The target was an endonuclease from the Bacteroidota/Chlorobiota group, possibly a single domain of the protein.

Target sequence: MNKYYVYILTNKNKTVLYTGVTNDLTRRLIEHIENIEQGKRTFAAKYKCKHLVYYEEYAWVQDAISREKEIKGWVRMKKLQLIKTFNPNMDFLEDGFLFR

Starting minibinder sequence: DEDEDEDDGGFVLDNAPPAELLKENFAEVRAAYNAGDDAALLLAFKVFIVFIKEVFEDDKDEEELKPVRRFLKKHEKSIRKYRKLYLKLKKEQQ

Computed backbone of the complex, before any changes:
Amino acid sequence: MNKYYVYILTNKNKTVLYTGVTNDLTRRLIEHIENIEQGKRTFAAKYKCKHLVYYEEYAWVQDAISREKEIKGWVRMKKLQLIKTFNPNMDFLEDGFLFR
Amino acid sequence: DEDEDEDDGGFVLDNAPPAELLKENFAEVRAAYNAGDDAALLLAFKVFIVFIKEVFEDDKDEEELKPVRRFLKKHEKSIRKYRKLYLKLKKEQQ
Repeated sequence: MNKYYVYILTNKNKTVLYTGVTNDLTRRLIEHIENIEQGKRTFAAKYKCKHLVYYEEYAWVQDAISREKEIKGWVRMKKLQLIKTFNPNMDFLEDGFLFR
Repeated sequence: DEDEDEDDGGFVLDNAPPAELLKENFAEVRAAYNAGDDAALLLAFKVFIVFIKEVFEDDKDEEELKPVRRFLKKHEKSIRKYRKLYLKLKKEQQ
């Protein structure tokens, strides 16, 4: 079964939120880290958004894309409200995907 | 793969230039100040000043920095007012 993830990243100081969609969350998290190290000019690399604070799983890519577009357009407060229902302390979750 | 490599579009907030992100952070500070919500002000102003530091440390593109500088100058009096309250509240936390 293919799975699709809609996820939210933040930086060390939690000042910037980034929303993404992927079919391989582990690979994508590694790419975010590598893009930062390579000095890429993408939004996520520029603000060093490598810490996972939220994710949703989907069976269908169309649902994941639709959701990602919706969340991406939200103001910060609305994204924070969503994150807190899942991760109230905004703990960094990426180690569960990177180091198994 | 239908991921964020297509992240080159307009002013969706996850791709906004630094000045637009700063405006959003500032709006949160103003809302907290106007509501008299001390806990919200402490958090929102902290995020605001840390973001400013990050923009000037990491972003060297003057085209992106000019609107940030203009915004800070435009709102200088309000920022000073919010900072004064922030420092008072932070001191009371010790």

Nothing was measured in the laboratory: all structures and effects on binding are a model's predictions.

The first mutant combined Asn25His, Val50Leu and Lys66Ala. In the starting binder, Asn25 grazed target Arg76, Val50 rested against target Asn13 and Thr15, and Lys66 had no lasting contact. Predicted binding was stronger, and this mutant became the parent. His25 lay against target Thr15 and Arg76 and hydrogen-bonded to the Thr15 backbone, while Leu50 kept only Asn13. The new hydrogen bond may have helped, though no mutation was tested alone.

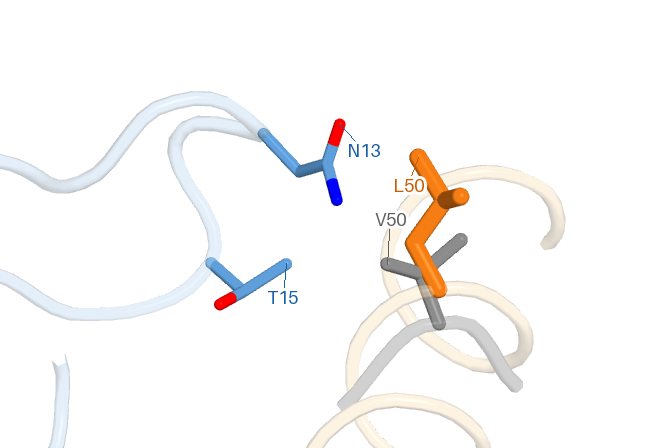
Val50Leu, with the old side chain in gray, the new one in orange, and target Asn13 and Thr15 in blue. Throughout, dashed lines are the polar contacts of just the one model drawn; some don't hold up in repeat predictions, and the text doesn't count them.

Leu13Val, Glu28Gln and Leu50Val altered a loop contact with target Val75, a salt bridge to target Arg76 and a contact with target Asn13, respectively. The mutant ranked far lower than the parent. Gln28 offered Arg76 only a hydrogen bond, and the binder shifted, parting its Leu21 from target Phe43 and its Phe51 from target Tyr47. Losing the charge pair and this packing plausibly contributed.

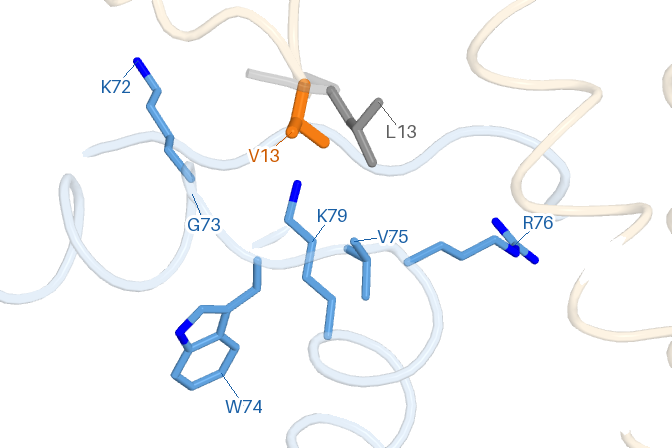
Leu13Val beside target Lys72, Trp74, Val75 and Lys79.

Asp1Val, Leu21Val and Glu28Leu came next. Binder Asp1 had no steady partner, while in helix 1, Leu21 lay against target Phe43 and Tyr47 and Glu28 paired with target Arg76. The set was predicted to be severely damaging. In a displaced pose, Val21 only brushed target Thr15, and Leu28 leaned on target Arg76 and Met77. Valine was probably too short to reach the aromatic rings, and leucine could not form a salt bridge.

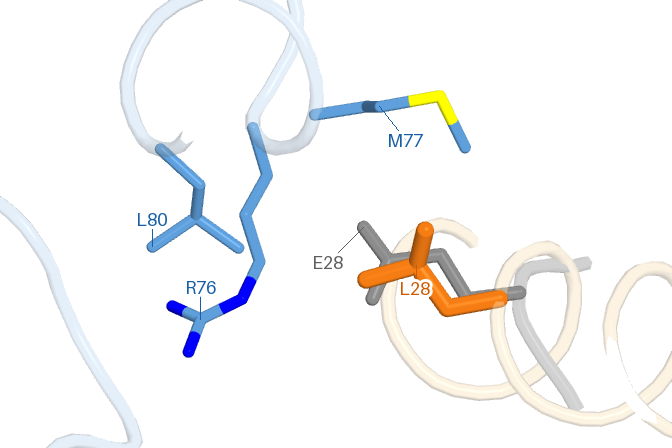
Glu28Leu with target Arg76, Met77 and Leu80.

Phe51Val and Asp58Lys both fell in binder helix 2, where Phe51 nestled against target Thr15, Val16 and Tyr47, and Asp58 formed a salt bridge with target Lys48. Predicted binding was much weaker, and the binder could not be placed reliably. A cavity left by the ring, repulsion between the lysines, or both could account for this.

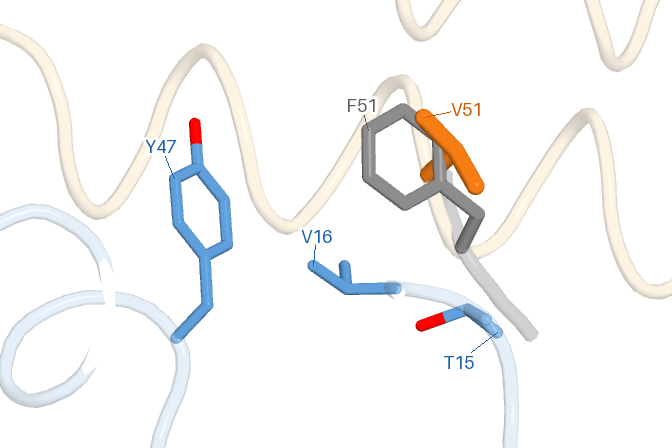
Phe51Val with target Thr15, Val16 and Tyr47.

Asp5Lys and Glu54Asn replaced two binder acids: Asp5 hydrogen-bonded to target Tyr18, and Glu54, in helix 2, to target Asn11, Asn13 and Thr15. The mutant ranked far lower and gave no dependable complex. The shorter, neutral asparagine may have been unable to sustain the glutamate's hydrogen bonds, although Asp5Lys could share the blame.

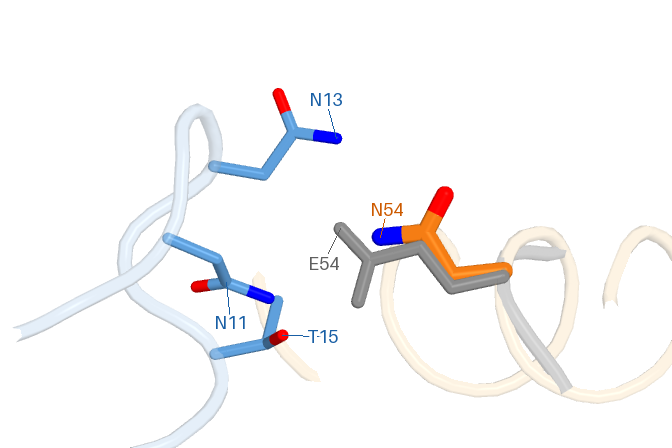
Glu54Asn, laid onto the parent's pose, with target Asn11, Asn13 and Thr15.

Another mutant carried Glu6Asn, Pro17Val and Leu50Phe. Binder Glu6 and Pro17 only skimmed target Arg28 and Tyr47, respectively, while Leu50 sat against target Asn13. The combination was predicted to be highly damaging and left the pose uncertain. Phenylalanine might have crowded the target loop around Asn13, but there were no reliable contacts to confirm it.

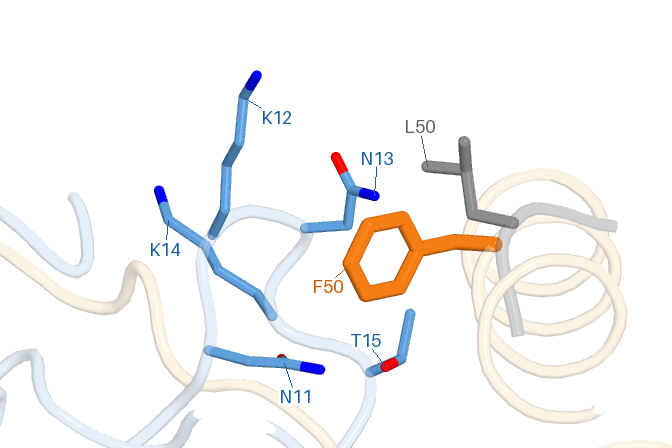
Leu50Phe, overlaid on the parent's pose, beside target Asn11 through Thr15.

Leu13Gly and Lys60Glu changed binder loop residues, the former touching target Val75 and the latter lacking a steady partner. The pair was predicted to be advantageous, and both were carried forward. Glu60 formed a salt bridge with target Lys46, and in the adjusted pose binder Asp14 settled against target Thr19. Gly13 itself made little contact, so any benefit from it probably lay in letting the loop bend; the new charge pair may also have helped.

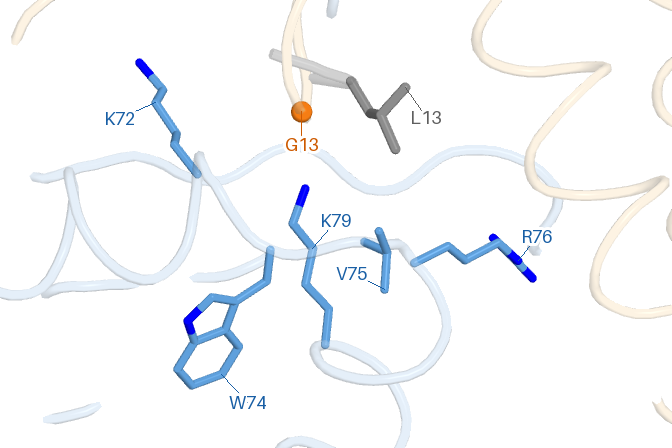
Leu13Gly near target Lys72, Trp74, Val75 and Lys79.

Asp14Asn, Glu28Asp and Glu76Arg were made on this new parent. Binder Asp14 touched target Tyr18, Phe43 and Lys72, hydrogen-bonded to the backbone and side chain of Thr19, and paired with Lys79. Binder Glu28 paired with and lay along target Arg76, whereas the binder's own Glu76 had no stable contact. Predicted binding was weaker. Asn14 kept the backbone hydrogen bond but lost the side-chain bond and the salt bridge, and Asp28 kept its salt bridge without the packing. Either loss could have mattered.

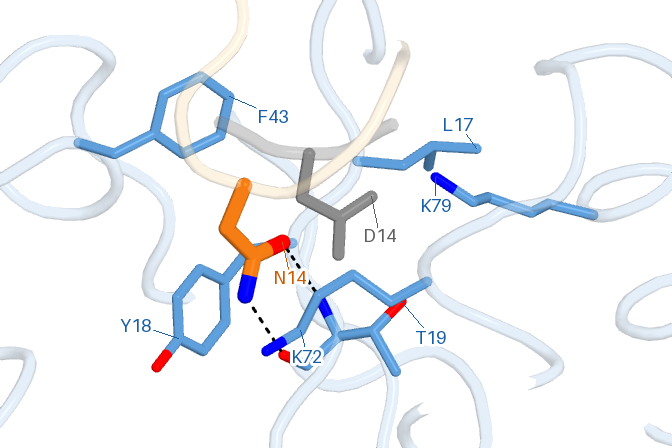
Asp14Asn among target Tyr18, Thr19, Phe43, Lys72 and Lys79.

Asp14Asn and Glu28Asp were then tried as a pair, altering the same contacts around target Thr19, Lys79 and Arg76. This mutant also ranked lower than the parent, so Glu76Arg was not needed for the decline. Asn14 lost the same interactions, while Asp28 held target Arg76 and touched Met77. The missing charge at binder position 14 seemed the likelier cause, though it was not isolated.

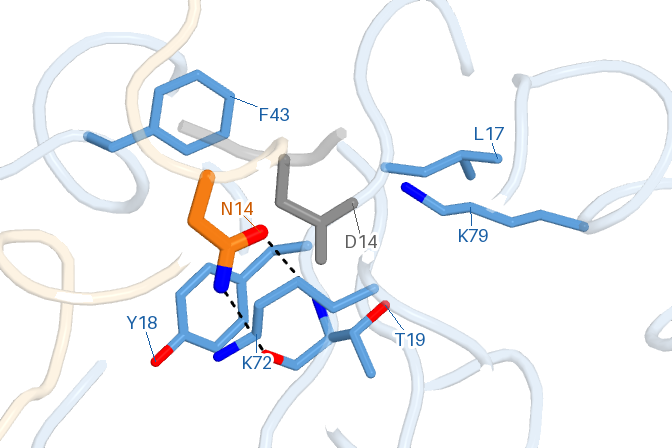
Asp14Asn with target Leu17, Tyr18, Thr19 and Lys79.

Asp5Tyr, Val47Asn and Glu54His followed. Binder Asp5 had no steady contact in this parent, Val47 rested on target Thr15, and Glu54 hydrogen-bonded to target Asn11, Asn13 and Thr15. Predicted binding was far weaker, with no trustworthy pose. Both helix 2 mutations faced the same target loop, suggesting that its nonpolar contact, its hydrogen bonds or both had been disrupted.

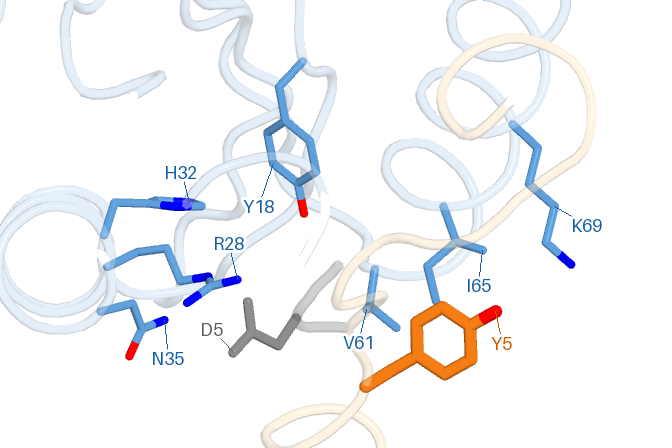
Asp5Tyr, laid onto the parent's pose, with target Tyr18, Arg28, His32, Val61 and Ile65.

Asp3Asn, Gly13Glu and Glu64Trp were combined next. Binder Asp3 hydrogen-bonded to target Thr22 and paired with Arg27, Gly13 grazed target Lys72, Trp74 and Lys79, and Glu64 paired with target Lys46. The mutant ranked much lower. Asn3 disengaged, Trp64 merely leaned on Lys46, and as the binder moved, its Asp14 lost packing against target Tyr18 and Thr19. The lost salt bridges and a less pliable loop were both plausible causes.

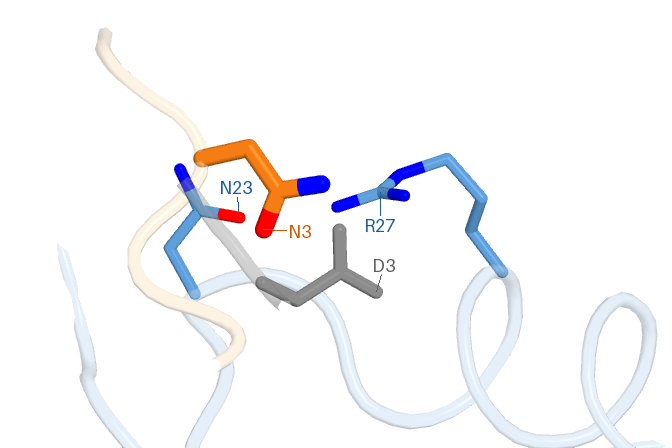
Asp3Asn near target Asn23 and Arg27, with the parent laid onto the mutant's pose.

Pro18Trp, Val47Asp and Glu54His changed a binder proline that skimmed target Lys46 and Tyr47, the valine on target Thr15, and the glutamate bonded to target Asn11, Asn13 and Thr15. They were predicted to be very damaging, and no convincing complex emerged. Histidine probably could not replace the carboxylate, and partly burying a charge at binder position 47 may have added to the cost.

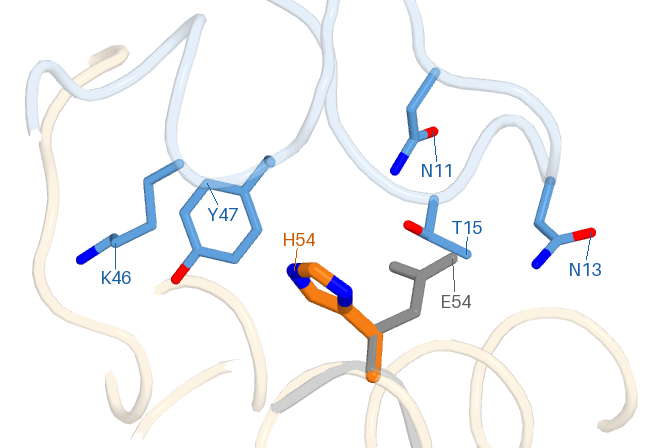
Glu54His, overlaid on the parent's pose, with target Asn11, Asn13, Thr15 and Tyr47.

Glu6Lys, Leu50Gln and Glu54Ile formed another mutant. Binder Glu6 now paired with target Arg28 and contacted Tyr18 and Thr42, while binder Leu50 and Glu54 held the target loop around Asn13. Predicted binding was much weaker, and the pose was unresolved. Isoleucine's side chain cannot hydrogen-bond, and lysine may have been repelled by Arg28. Every replacement of Glu54 had accompanied a large decline, which suggested it mattered, although none was tested alone.

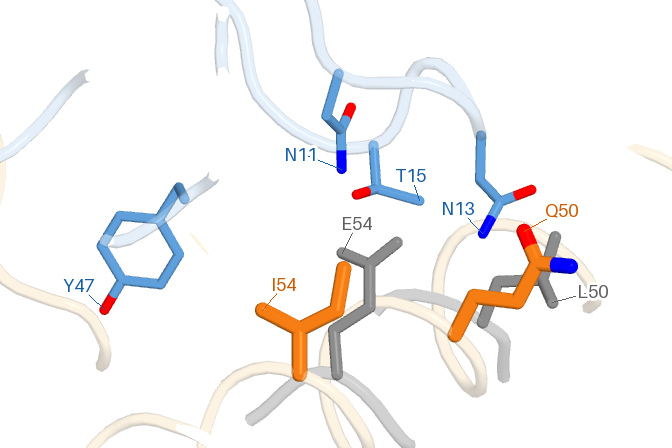
Glu54Ile and Leu50Gln with target Asn11, Asn13, Thr15 and Tyr47.

Gly13Pro and Glu28Arg replaced the binder's lightly contacting loop glycine and the acid paired with target Arg76. The result ranked far below the parent. Arg28 hardly reached Arg76, and the binder shifted: its Glu24 gained packing on that arginine, but its Asp14 lost packing on target Thr19 and its Glu60 lost the salt bridge to target Lys46. Charge repulsion and a stiffened loop were likely contributors.

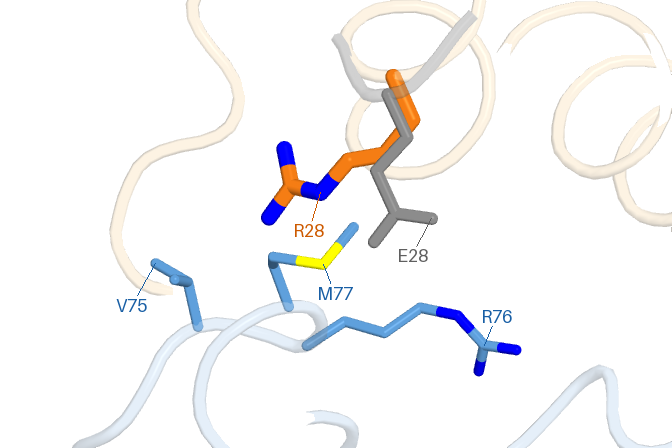
Glu28Arg beside target Val75, Arg76 and Met77.

Glu6Phe, Asn15Leu and Asp59Trp all lay in binder loops. Glu6 engaged target Tyr18, Arg28 and Thr42, Asn15 brushed target Phe43, and Asp59 made a backbone hydrogen bond to target Arg41. Predicted binding was stronger, and the mutant became the parent. In a shifted pose, Phe6 settled among target Tyr4, Val21, Thr22, Val61 and Ile65. Leu15 covered target Tyr18, Phe43, Ala44 and Tyr47, and Trp59 met target Phe43, Lys46 and Tyr47. Binder Asp7 and Asp8 also gained salt bridges to target Arg28 and Lys72, respectively. The added hydrophobic burial probably outweighed losses such as binder Glu60's salt bridge, though no single mutation could be credited.

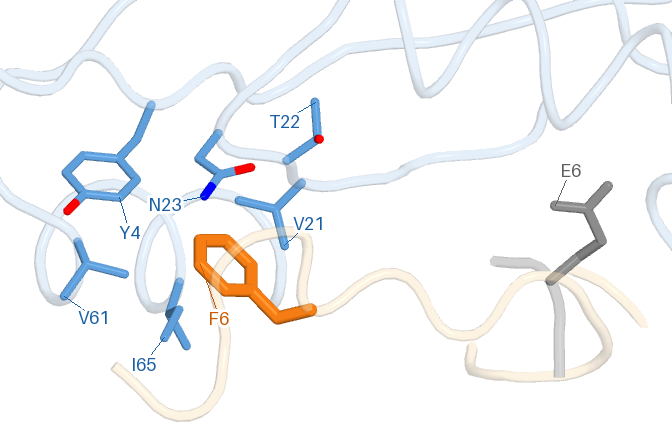
Glu6Phe among target Tyr4, Val21, Thr22, Val61 and Ile65, with the parent laid onto the mutant's pose.

Gly9Glu, Leu15Lys and Asp58Arg altered a binder glycine that grazed target Tyr18, the leucine covering target Tyr18, Phe43, Ala44 and Tyr47, and the acid paired with target Lys48. The set was predicted to be strongly damaging. Glu9 gained a salt bridge to target Arg28, but Lys15 scarcely touched the aromatic patch, Arg58 met Lys48 with like charge, and binder Asp14 lost its hold on target Thr19. A charged side chain probably suited the patch poorly and may have unsettled its neighbor.

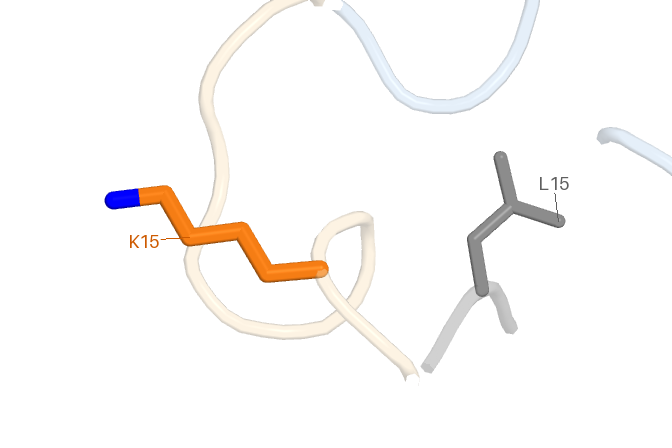
Leu15Lys, with the parent laid onto the mutant's pose and no target residue near enough to draw.

Glu4Asp, Phe11Val and Leu21Asp were also tried together. Binder Glu4 and Phe11 made only glancing contact with target Asn23 and Phe43, respectively, while Leu21 rested on target Val16 and Tyr47. The mutant ranked far lower. Asp21 traded that packing for a hydrogen bond to Tyr47. The binder moved, its Asp61 and Glu64 pairing with target Arg41 as its Asp7 and Asp8 lost their salt bridges. As with Leu21Val, lost nonpolar contact was a plausible cause.

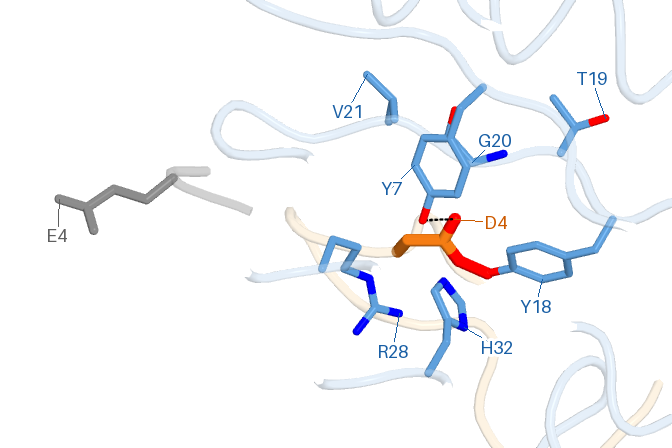
Glu4Asp near target Tyr18, Thr19 and Arg28, with the parent laid onto the mutant's pose.

The best design carried Glu6Phe, Leu13Gly, Asn15Leu, Asn25His, Val50Leu, Asp59Trp, Lys60Glu and Lys66Ala, and its predicted binding was far stronger than that of the starting design.

Final sequence: DEDEDFDDGGFVGDLAPPAELLKEHFAEVRAAYNAGDDAALLLAFKVFILFIKEVFEDWEDEEELAPVRRFLKKHEKSIRKYRKLYLKLKKEQQ

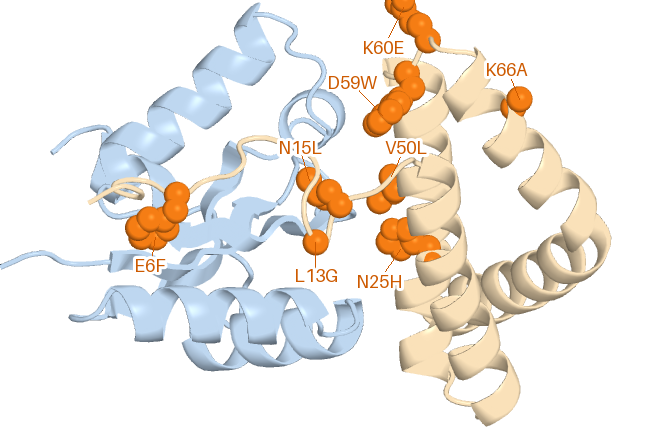
The final complex, with the target in pale blue, the binder in pale orange and the mutated side chains as orange spheres.

The predictions favored large hydrophobic side chains on two target surfaces: binder Phe6 on the patch around Tyr4, Val21, Val61 and Ile65, and binder Leu15, Leu21, Phe51 and Trp59 on the surface spanning Val16, Tyr18, Phe43 and Tyr47. At the target loop from Asn11 to Thr15, they favored the hydrogen-bonding carboxylate of binder Glu54, supported by His25, Val47 and Leu50. Binder acids also suited the target's basic residues, with Asp14 at target Lys79 and Thr19, Glu28 at Arg76, Asp58 at Lys48, Asp7 at Arg28 and Asp8 at Lys72. Because mutations came in groups, each positional preference remained an inference. The changes to avoid, by these predictions, were removing the binder's negative charge at positions 14, 28, 54 or 58, putting smaller or polar residues at 15, 21, 47 or 51, and replacing Gly13 with glutamate or proline.